The target, an FeS cluster biogenesis domain-containing protein from Paenibacillus: MGDLTMQEVCSWFEANKDKSIMIKKEDQQDIDQIEINVHEVGVVSFSDTLDAYLSPKAIVLRGSGSIQTHDGEKQSLPEDSYEIPFDGNFHGIQNEKGMEIQTDRASYMITIQ

The starting design, a 72-residue minibinder: SSEEVRRLRRVILRLLERHRELLRNGASPREMLEIFREIYEIARREFKLFSNDFVYMLVKAVFKEFLRELRQ

Modelled complex:
């Protein structure tokens, strides 16, 4: 069983750069579906900016991609990036198709297309 | 659609303009969070075509751009 630390999750993204990745984020009543070809991955601890006030840490994926609206239409990712914010609780599980991430407020299913 | 994204951006900017003086004068962390939440909740309710993450990301991007311009 592959429990992944945050650094190992980042390494997974690094190992899968330039592949088409689908990210499904699920919270309460909403599902977000993101497609991204990751060119850069990092962990950011935000300081003294709006980002820091919203979430102290995030995995930031930079790359070309899109996010699907509820009618199935795709929109470009704002700032060519996607963030996985977390505060404290972070748990990754690698599987045969990709990876699952659980944070303090959302779960993410990440698959290679 | 592109037109709905442009309309959302305009709404976000209009809401940010209501807080321009507070933001220019150095809003506290709590004040910035309150403004963000206000704009996010309004945008999320008004633009249900978009997922919550898209609205969140766009509000954050436009908010950060607005703050950068105030800092010039």
């Amino acid at each position: 069983m592959g429990d992944l630390t945050m650094q190992e999750v980042c390494s997974w993204f690094e190992a899968n750069k330039d592949k088409s990745i689908m990210i499904k984020k699920e919270d309460q009543q909403d599902i977000d579906q993101i497609e991204i070809n990751v060119h850069e991955v990092g962990v950011v601890s935000f300081s003294d900016t709006l980002d820091a006030y919203l979430s102290p840490k995030a995995i930031v994926l930079r790359g070309s991609g899109s996010i699907q609206t509820h009618d199935g239409e795709k929109q470009s990712l704002p700032e060519d990036s996607y963030e996985i914010p977390f505060d404290g609780n972070f748990h990754g599980i690698q599987n045969e198709k990709g990876m699952e991430i659980q944070t303090d407020r959302a779960s993410y299913m990440i698959t290679i297309q | 659609s592109s037109e709905e994204v442009r309309r959302l951006r305009r709404v976000i900017l209009r809401l940010l303009e209501r807080h321009r003086e507070l933001l220019r004068n150095g809003a506290s962390p709590r004040e910035m969070l309150e403004i963000f939440r206000e704009i996010y909740e309004i945008a999320r309710r008004e633009f249900k075509l978009f997922s919550n993450d898209f609205v969140y990301m766009l509000v954050k991007a436009v908010f950060k751009e607005f703050l950068r311009e105030l800092r010039q």

The site combined target strands and loops. The binder's second helix lay against target L50, Y53 and L54, and the loop after it ran past target T69, H70 and D71. Its third helix stretched from target K25, D30 and D32, across I67 and P78, to the acidic D51, E79 and E83. Nothing was measured in a lab: all structures and outcomes were computed.

Each mutant was built on the best design so far, its parent. The first carried D53S, F54V and A61E, and scored far below the starting design. No reliable pose emerged. Binder D53 had formed a salt bridge with target K25, which serine cannot do, and binder F54 had covered target I67, Q75 and P78. The new glutamate also replaced an alanine touching the acidic target E79, so any of these could have hurt.

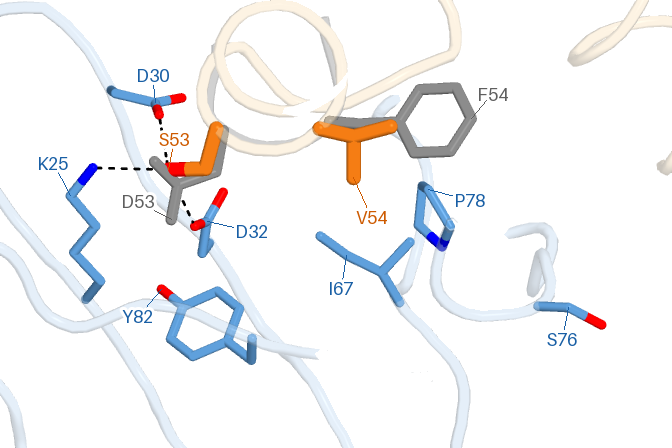
D53S and F54V near target K25, D32, I67 and P78, with old side chains in gray, new ones in orange and target residues in blue. Only one of the repeated predictions is pictured each time, with dashes for its possible hydrogen bonds; a bond that most other predictions lack is treated as absent in the text.

A61P alone lowered predicted affinity. Proline still touched target E79, but binder K64 lost its salt bridge to that residue, and binder V5 left target Q75. Proline lacks the amide hydrogen that a helix relies on, so it probably distorted the third helix.

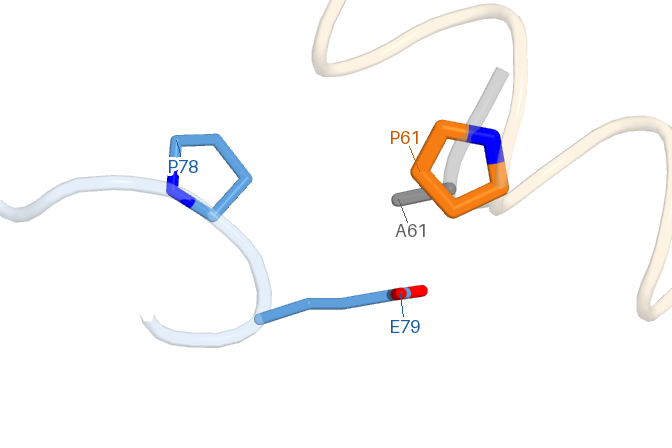
A61P beside target P78 and E79.

The combination of L33K, M57L and A61Q ranked higher. Binder Q61 reached target P78 as well as E79, plausibly because glutamine adds length without adding negative charge. The other changes shed contacts: binder K33 kept target Y53 but lost L54, and binder L57 kept target P78 but lost Y82. The credit could not be divided, and all three were carried forward.

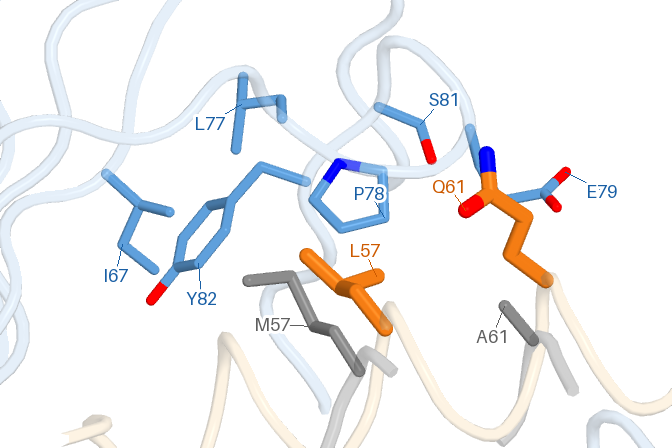
M57L and A61Q near target P78, E79 and Y82.

With S2H, K48I and S51G, predicted affinity was much lower. Binder positions 2 and 48 had little or no contact either way, but glycine removed the hydrogen bond from binder S51 to target D32. The pose shifted, and binder F36 came off target L50 and Y53. A loop made looser by glycine could explain this.

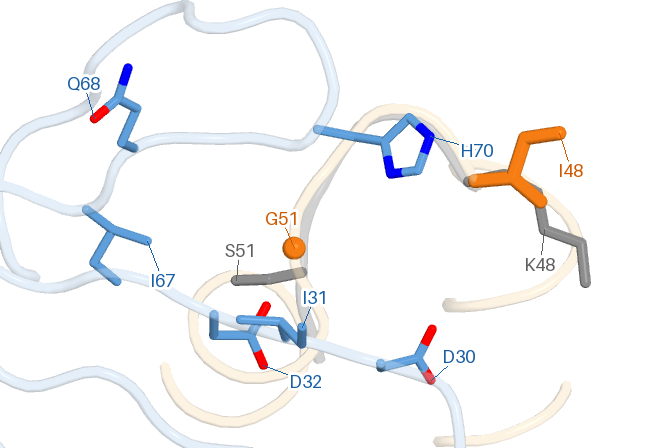
S51G and K48I near target D32 and H70.

F36Y, R37M, F50T and K60L together came out far behind in the prediction, with no dependable pose. Leucine could not replace the salt bridges from binder K60 to target D51 and E83. The other substitutions altered side chains that had rested on target L50, Y53 and T69.

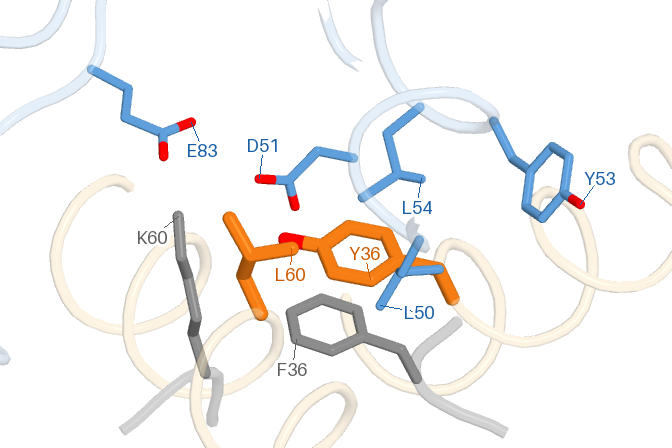
K60L and F36Y near target L50, D51, Y53 and E83.

A mutant bearing R37V, F50M, S51L and L58I also ranked far lower, and its placement was uncertain. Leucine at binder position 51 offered no hydroxyl to target D32. The old residues at binder positions 37, 50 and 58 had touched target Y53, T69 and P78, respectively, so the damage may have been widespread.

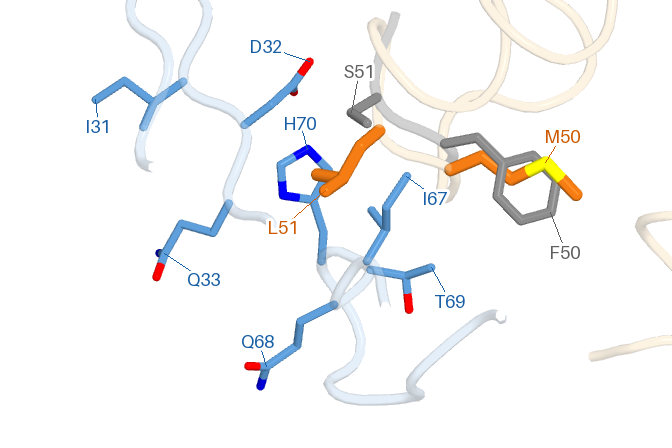
S51L and F50M near target D32, T69 and H70.

F50Y, N52L, Y56W and K64R were predicted to be strongly deleterious as a set. Much of the interface survived: binder Y50 stayed on target T69, binder L52 stayed on target D30, and binder R64 bridged to target E79 as well as D51. The visible loss was at binder position 56, where tyrosine had hydrogen-bonded to target E83 and touched Y53 and L54. Tryptophan kept only target L54, suggesting that the phenol mattered.

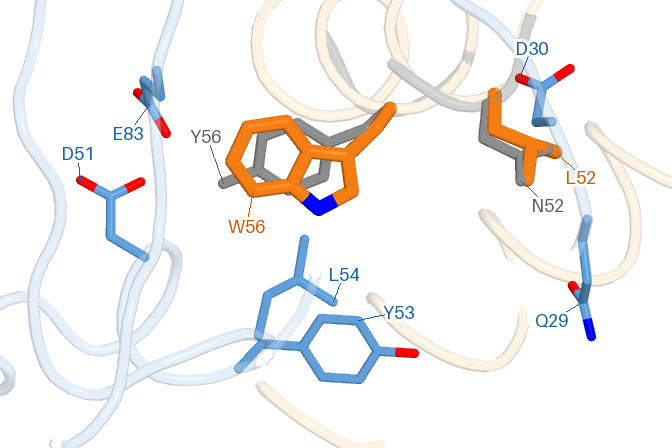
Y56W and N52L near target D30, Y53, L54 and E83.

Combining F36W, E41Y, D53N and K64E gave a far lower predicted affinity. The complex could not be modelled with confidence. Asparagine removed the charge that paired with target K25, and glutamate put a negative charge where binder K64 had paired with target D51. Binder F36 and E41, both in contact with target Y53, became bulkier too.

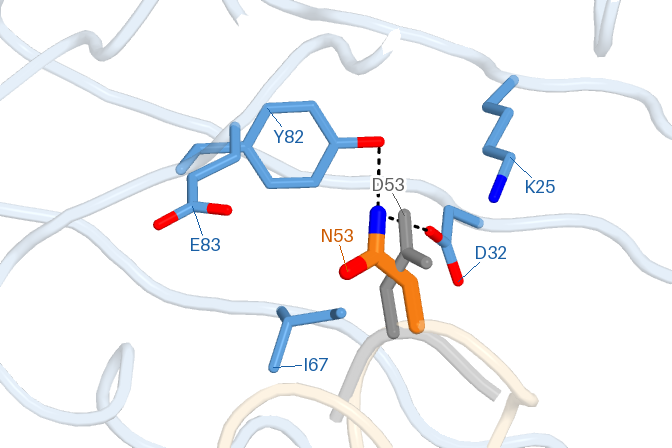
D53N among target K25, D32 and Y82.

The mutant with S51A, D53E and Q61A scored below the parent. Binder E53 preserved the aspartate's contacts, including the salt bridge to target K25, and added target I67. However, binder A51 lost the hydrogen bond to target D32, and binder A61 no longer reached target P78, making the alanines the likelier culprits.

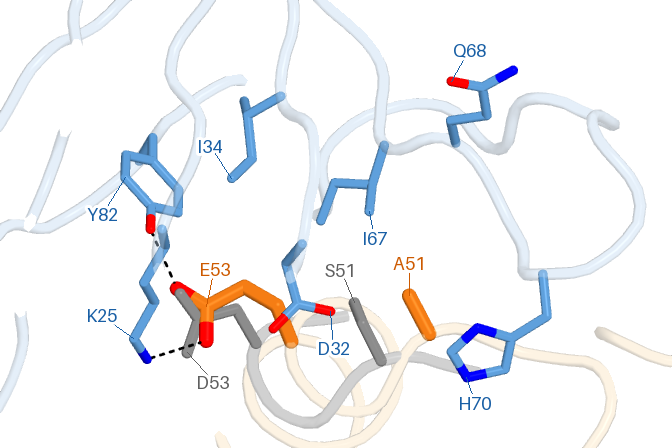
D53E and S51A near target K25, D32, I67 and H70.

R37E, F54L, L57Y and K60R dropped the design far down the ranking, leaving no trustworthy pose. They reversed a charge next to target Y53, removed the ring over target I67 and P78, and enlarged the neighboring binder residue 57. Arginine retained the charge at binder position 60, but its own effect could not be separated.

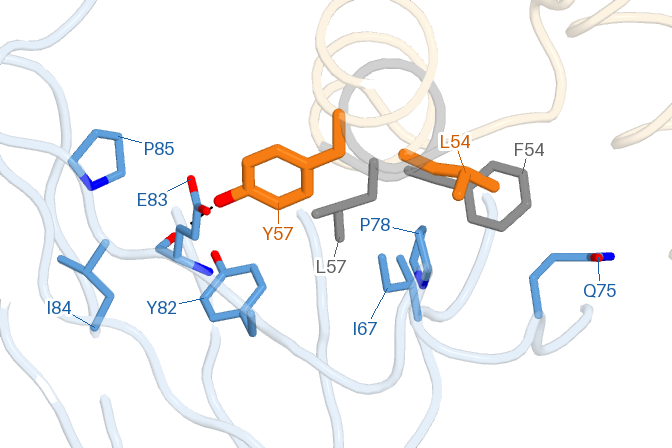
F54L and L57Y near target I67, Q75, P78 and Y82.

On its own, F54M was predicted to be deleterious. Methionine held on to target I67 and Q75 but lost P78. Aromatic rings often stack well against proline, and a flexible chain was probably a poorer match for this patch.

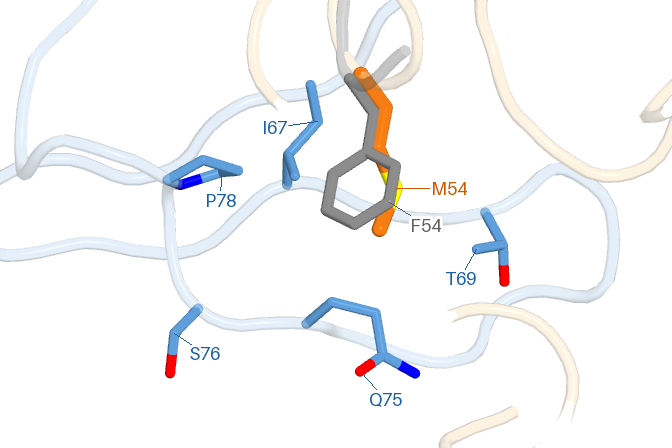
F54M near target I67, Q75 and P78.

L49A, F50R, K60F and K64M scored far below the parent, with no clear binding mode. Both binder lysines facing the acidic patch around target D51 became hydrophobic, which ruled out their salt bridges. The binder loop also lost the nonpolar side chains that had met target D71 and T69.

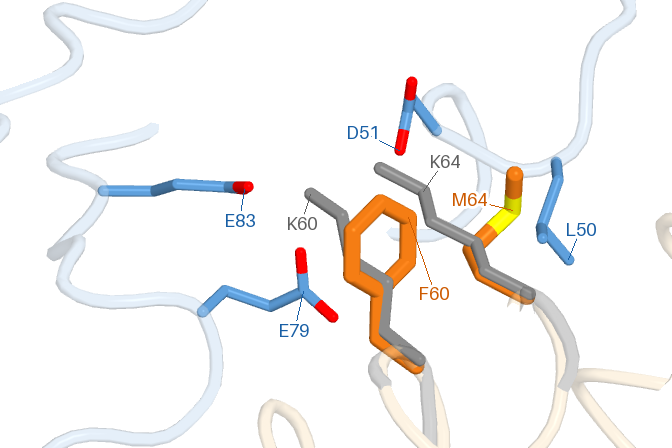
K60F and K64M near target D51, E79 and E83, with the mutant laid onto the parent's pose.

Predicted affinity was higher with M32L, S51T, F54Y and F63L. Binder M32 had only grazed target L50, whereas leucine settled against both L50 and Y53. Binder T51 kept the hydrogen bond to target D32 and added contact with H70. Binder Y54 still covered target I67, Q75 and P78, and binder L63 remained on target L50. Nearby, binder F36 traded target L50 and Y53 for L54. The set may have worked by adding packing while conserving the hydroxyl and the ring, and it became the new parent.

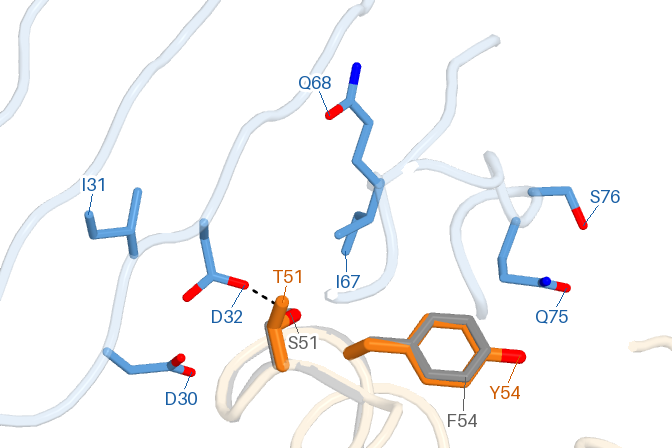
S51T and F54Y near target D32, I67 and Q75.

The single substitution K64H came out ahead in the prediction. The lysine had touched target L50 and formed salt bridges with D51 and E79. Histidine gave up those bridges and kept the L50 contact, while packing against and hydrogen-bonding to target Y53 and E79. Elsewhere, binder K33 gained hydrogen bonds to the backbone of target F46 and A52, although binder N52 lost one to target D30. A compact polar ring seemed to suit this mixed aromatic and acidic spot, and H64 was kept.

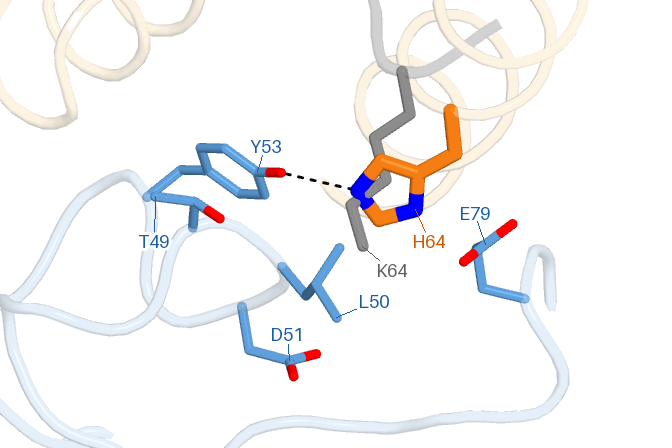
K64H among target L50, D51, Y53 and E79.

D53E, K60Y and L63V ranked far below this parent and yielded no reliable pose. Glutamate at binder position 53 had preserved its contacts before, so suspicion fell more on the others. Binder K60 had been bridging target D51 and E83 and hydrogen-bonding to S81, while binder L63 had leaned on target Y53.

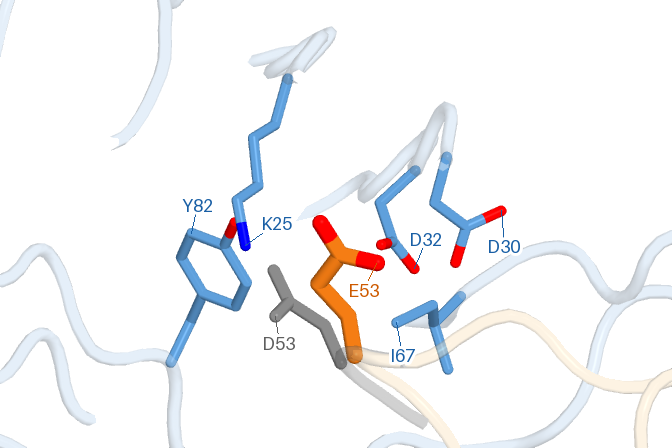
D53E near target K25, D32 and Y82, with the mutant laid onto the parent's pose.

For N52D, K60L and L63M, predicted affinity fell sharply. The binder adopted a different pose, with its L60 on target L54 and P56, and its M63 on target L54. Binder D52 no longer contacted target D30 and sat near the like-charged D27. Adding an acid and removing a lysine probably both worked against binding this negative surface.

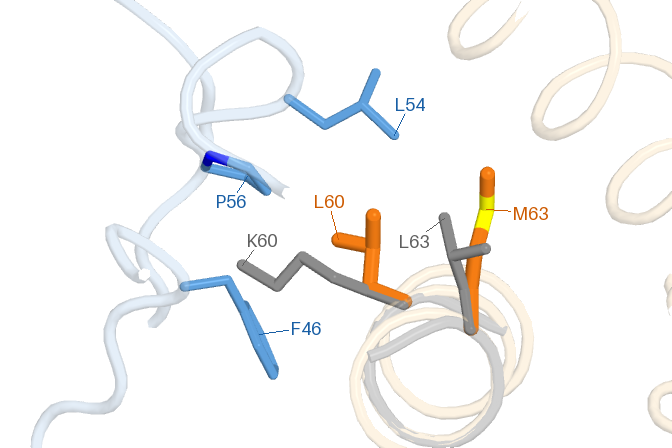
K60L and L63M near target F46, L54 and P56, with the parent laid onto the new pose.

V5T, K48R and K60Q were together predicted to be highly deleterious, and the pose was unresolved. Binder V5 and K48 had only brushed target Q75 and H70, which pointed toward binder position 60. Glutamine can form hydrogen bonds but cannot supply a positive charge to target D51 and E83.

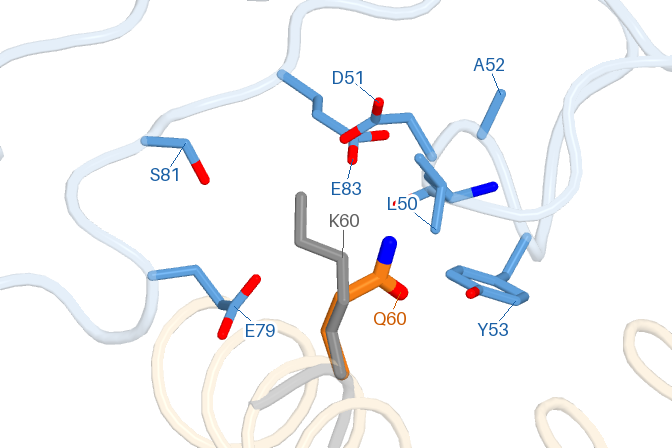
K60Q near target D51, S81 and E83, with the mutant laid onto the parent's pose.

A mutant with Y40V, L58V and K60N finished far behind in the prediction, again without a credible pose. The valines shortened side chains that had rested on target L54 and P78. Asparagine was both shorter than lysine and uncharged, a likely mismatch for the target's acids.

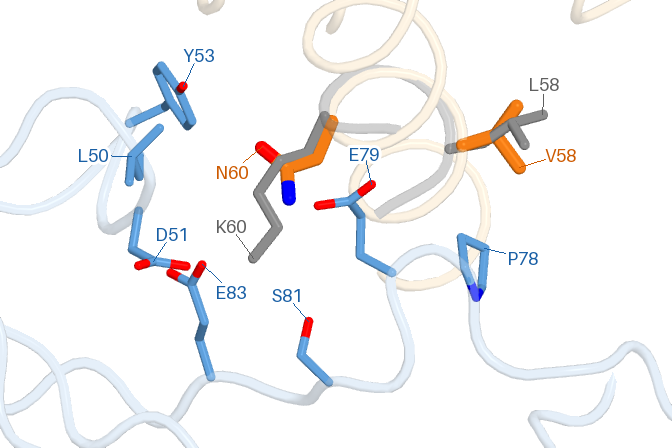
K60N and L58V near target D51, P78 and E83, with the mutant laid onto the parent's pose.

T51A, Y56E and R71K scored far lower than the parent. No convincing complex was modelled. Binder R71 had made no steady contact, but alanine removed the hydroxyl that bonded to target D32. Glutamate replaced a tyrosine that had packed on target Y53 and L54 and hydrogen-bonded to E83, a partner an acid would tend to repel.

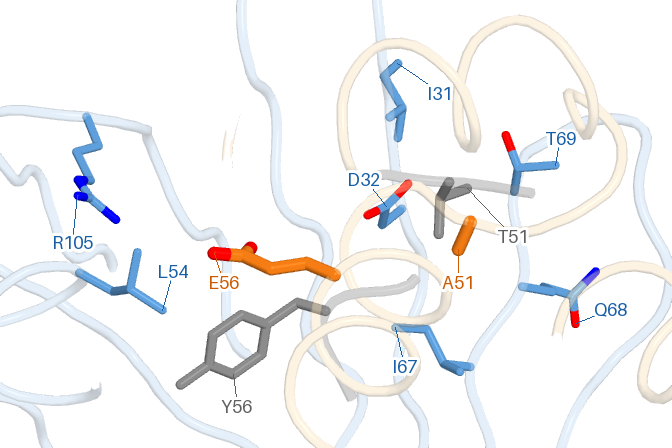
T51A and Y56E near target D32, L54 and I67.

The best design was the K64H mutant, which also carried M32L, L33K, S51T, F54Y, M57L, A61Q and F63L. It ranked far above the starting design, with a confidently predicted interface.

Its sequence: SSEEVRRLRRVILRLLERHRELLRNGASPRELKEIFREIYEIARREFKLFTNDYVYLLVKQVLHEFLRELRQ

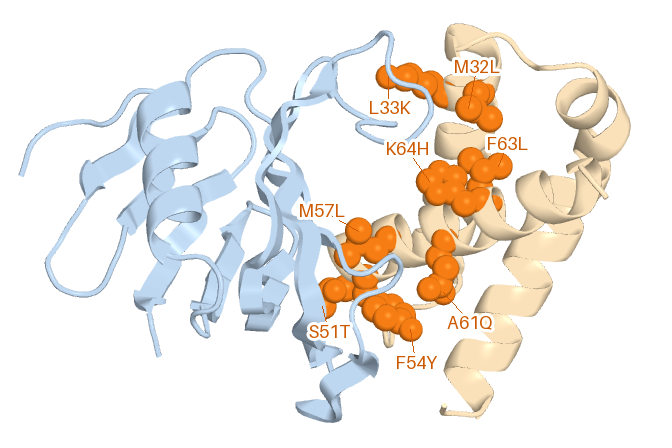
The final complex, with the target in pale blue, the binder in pale orange and side chains that differ from the start as orange spheres.

For this target, the predictions favor an aromatic ring at binder position 54, over target I67, Q75 and P78, and histidine over lysine at position 64, between target Y53 and E79. Single substitutions supported both preferences.

The remaining evidence came from combined substitutions and is less certain. It favors lysine at binder position 60 for target D51 and E83, since every mutant that replaced it ranked far lower, even one with arginine. It also favors serine or threonine at binder position 51 for target D32, aspartate at 53 for target K25, and tyrosine at 56 for target Y53, L54 and E83. Around these, the best model had binder L32, K33, F36, R37, Y40 and L63 covering the region of target Y53 and L54, binder L49 and F50 along target T69 to D71, and binder L57, L58 and Q61 on target P78.

The predictions argue against proline within the third helix, new acids facing the target's carboxylates, and hydrophobic replacements for the polar residues that anchor the interface.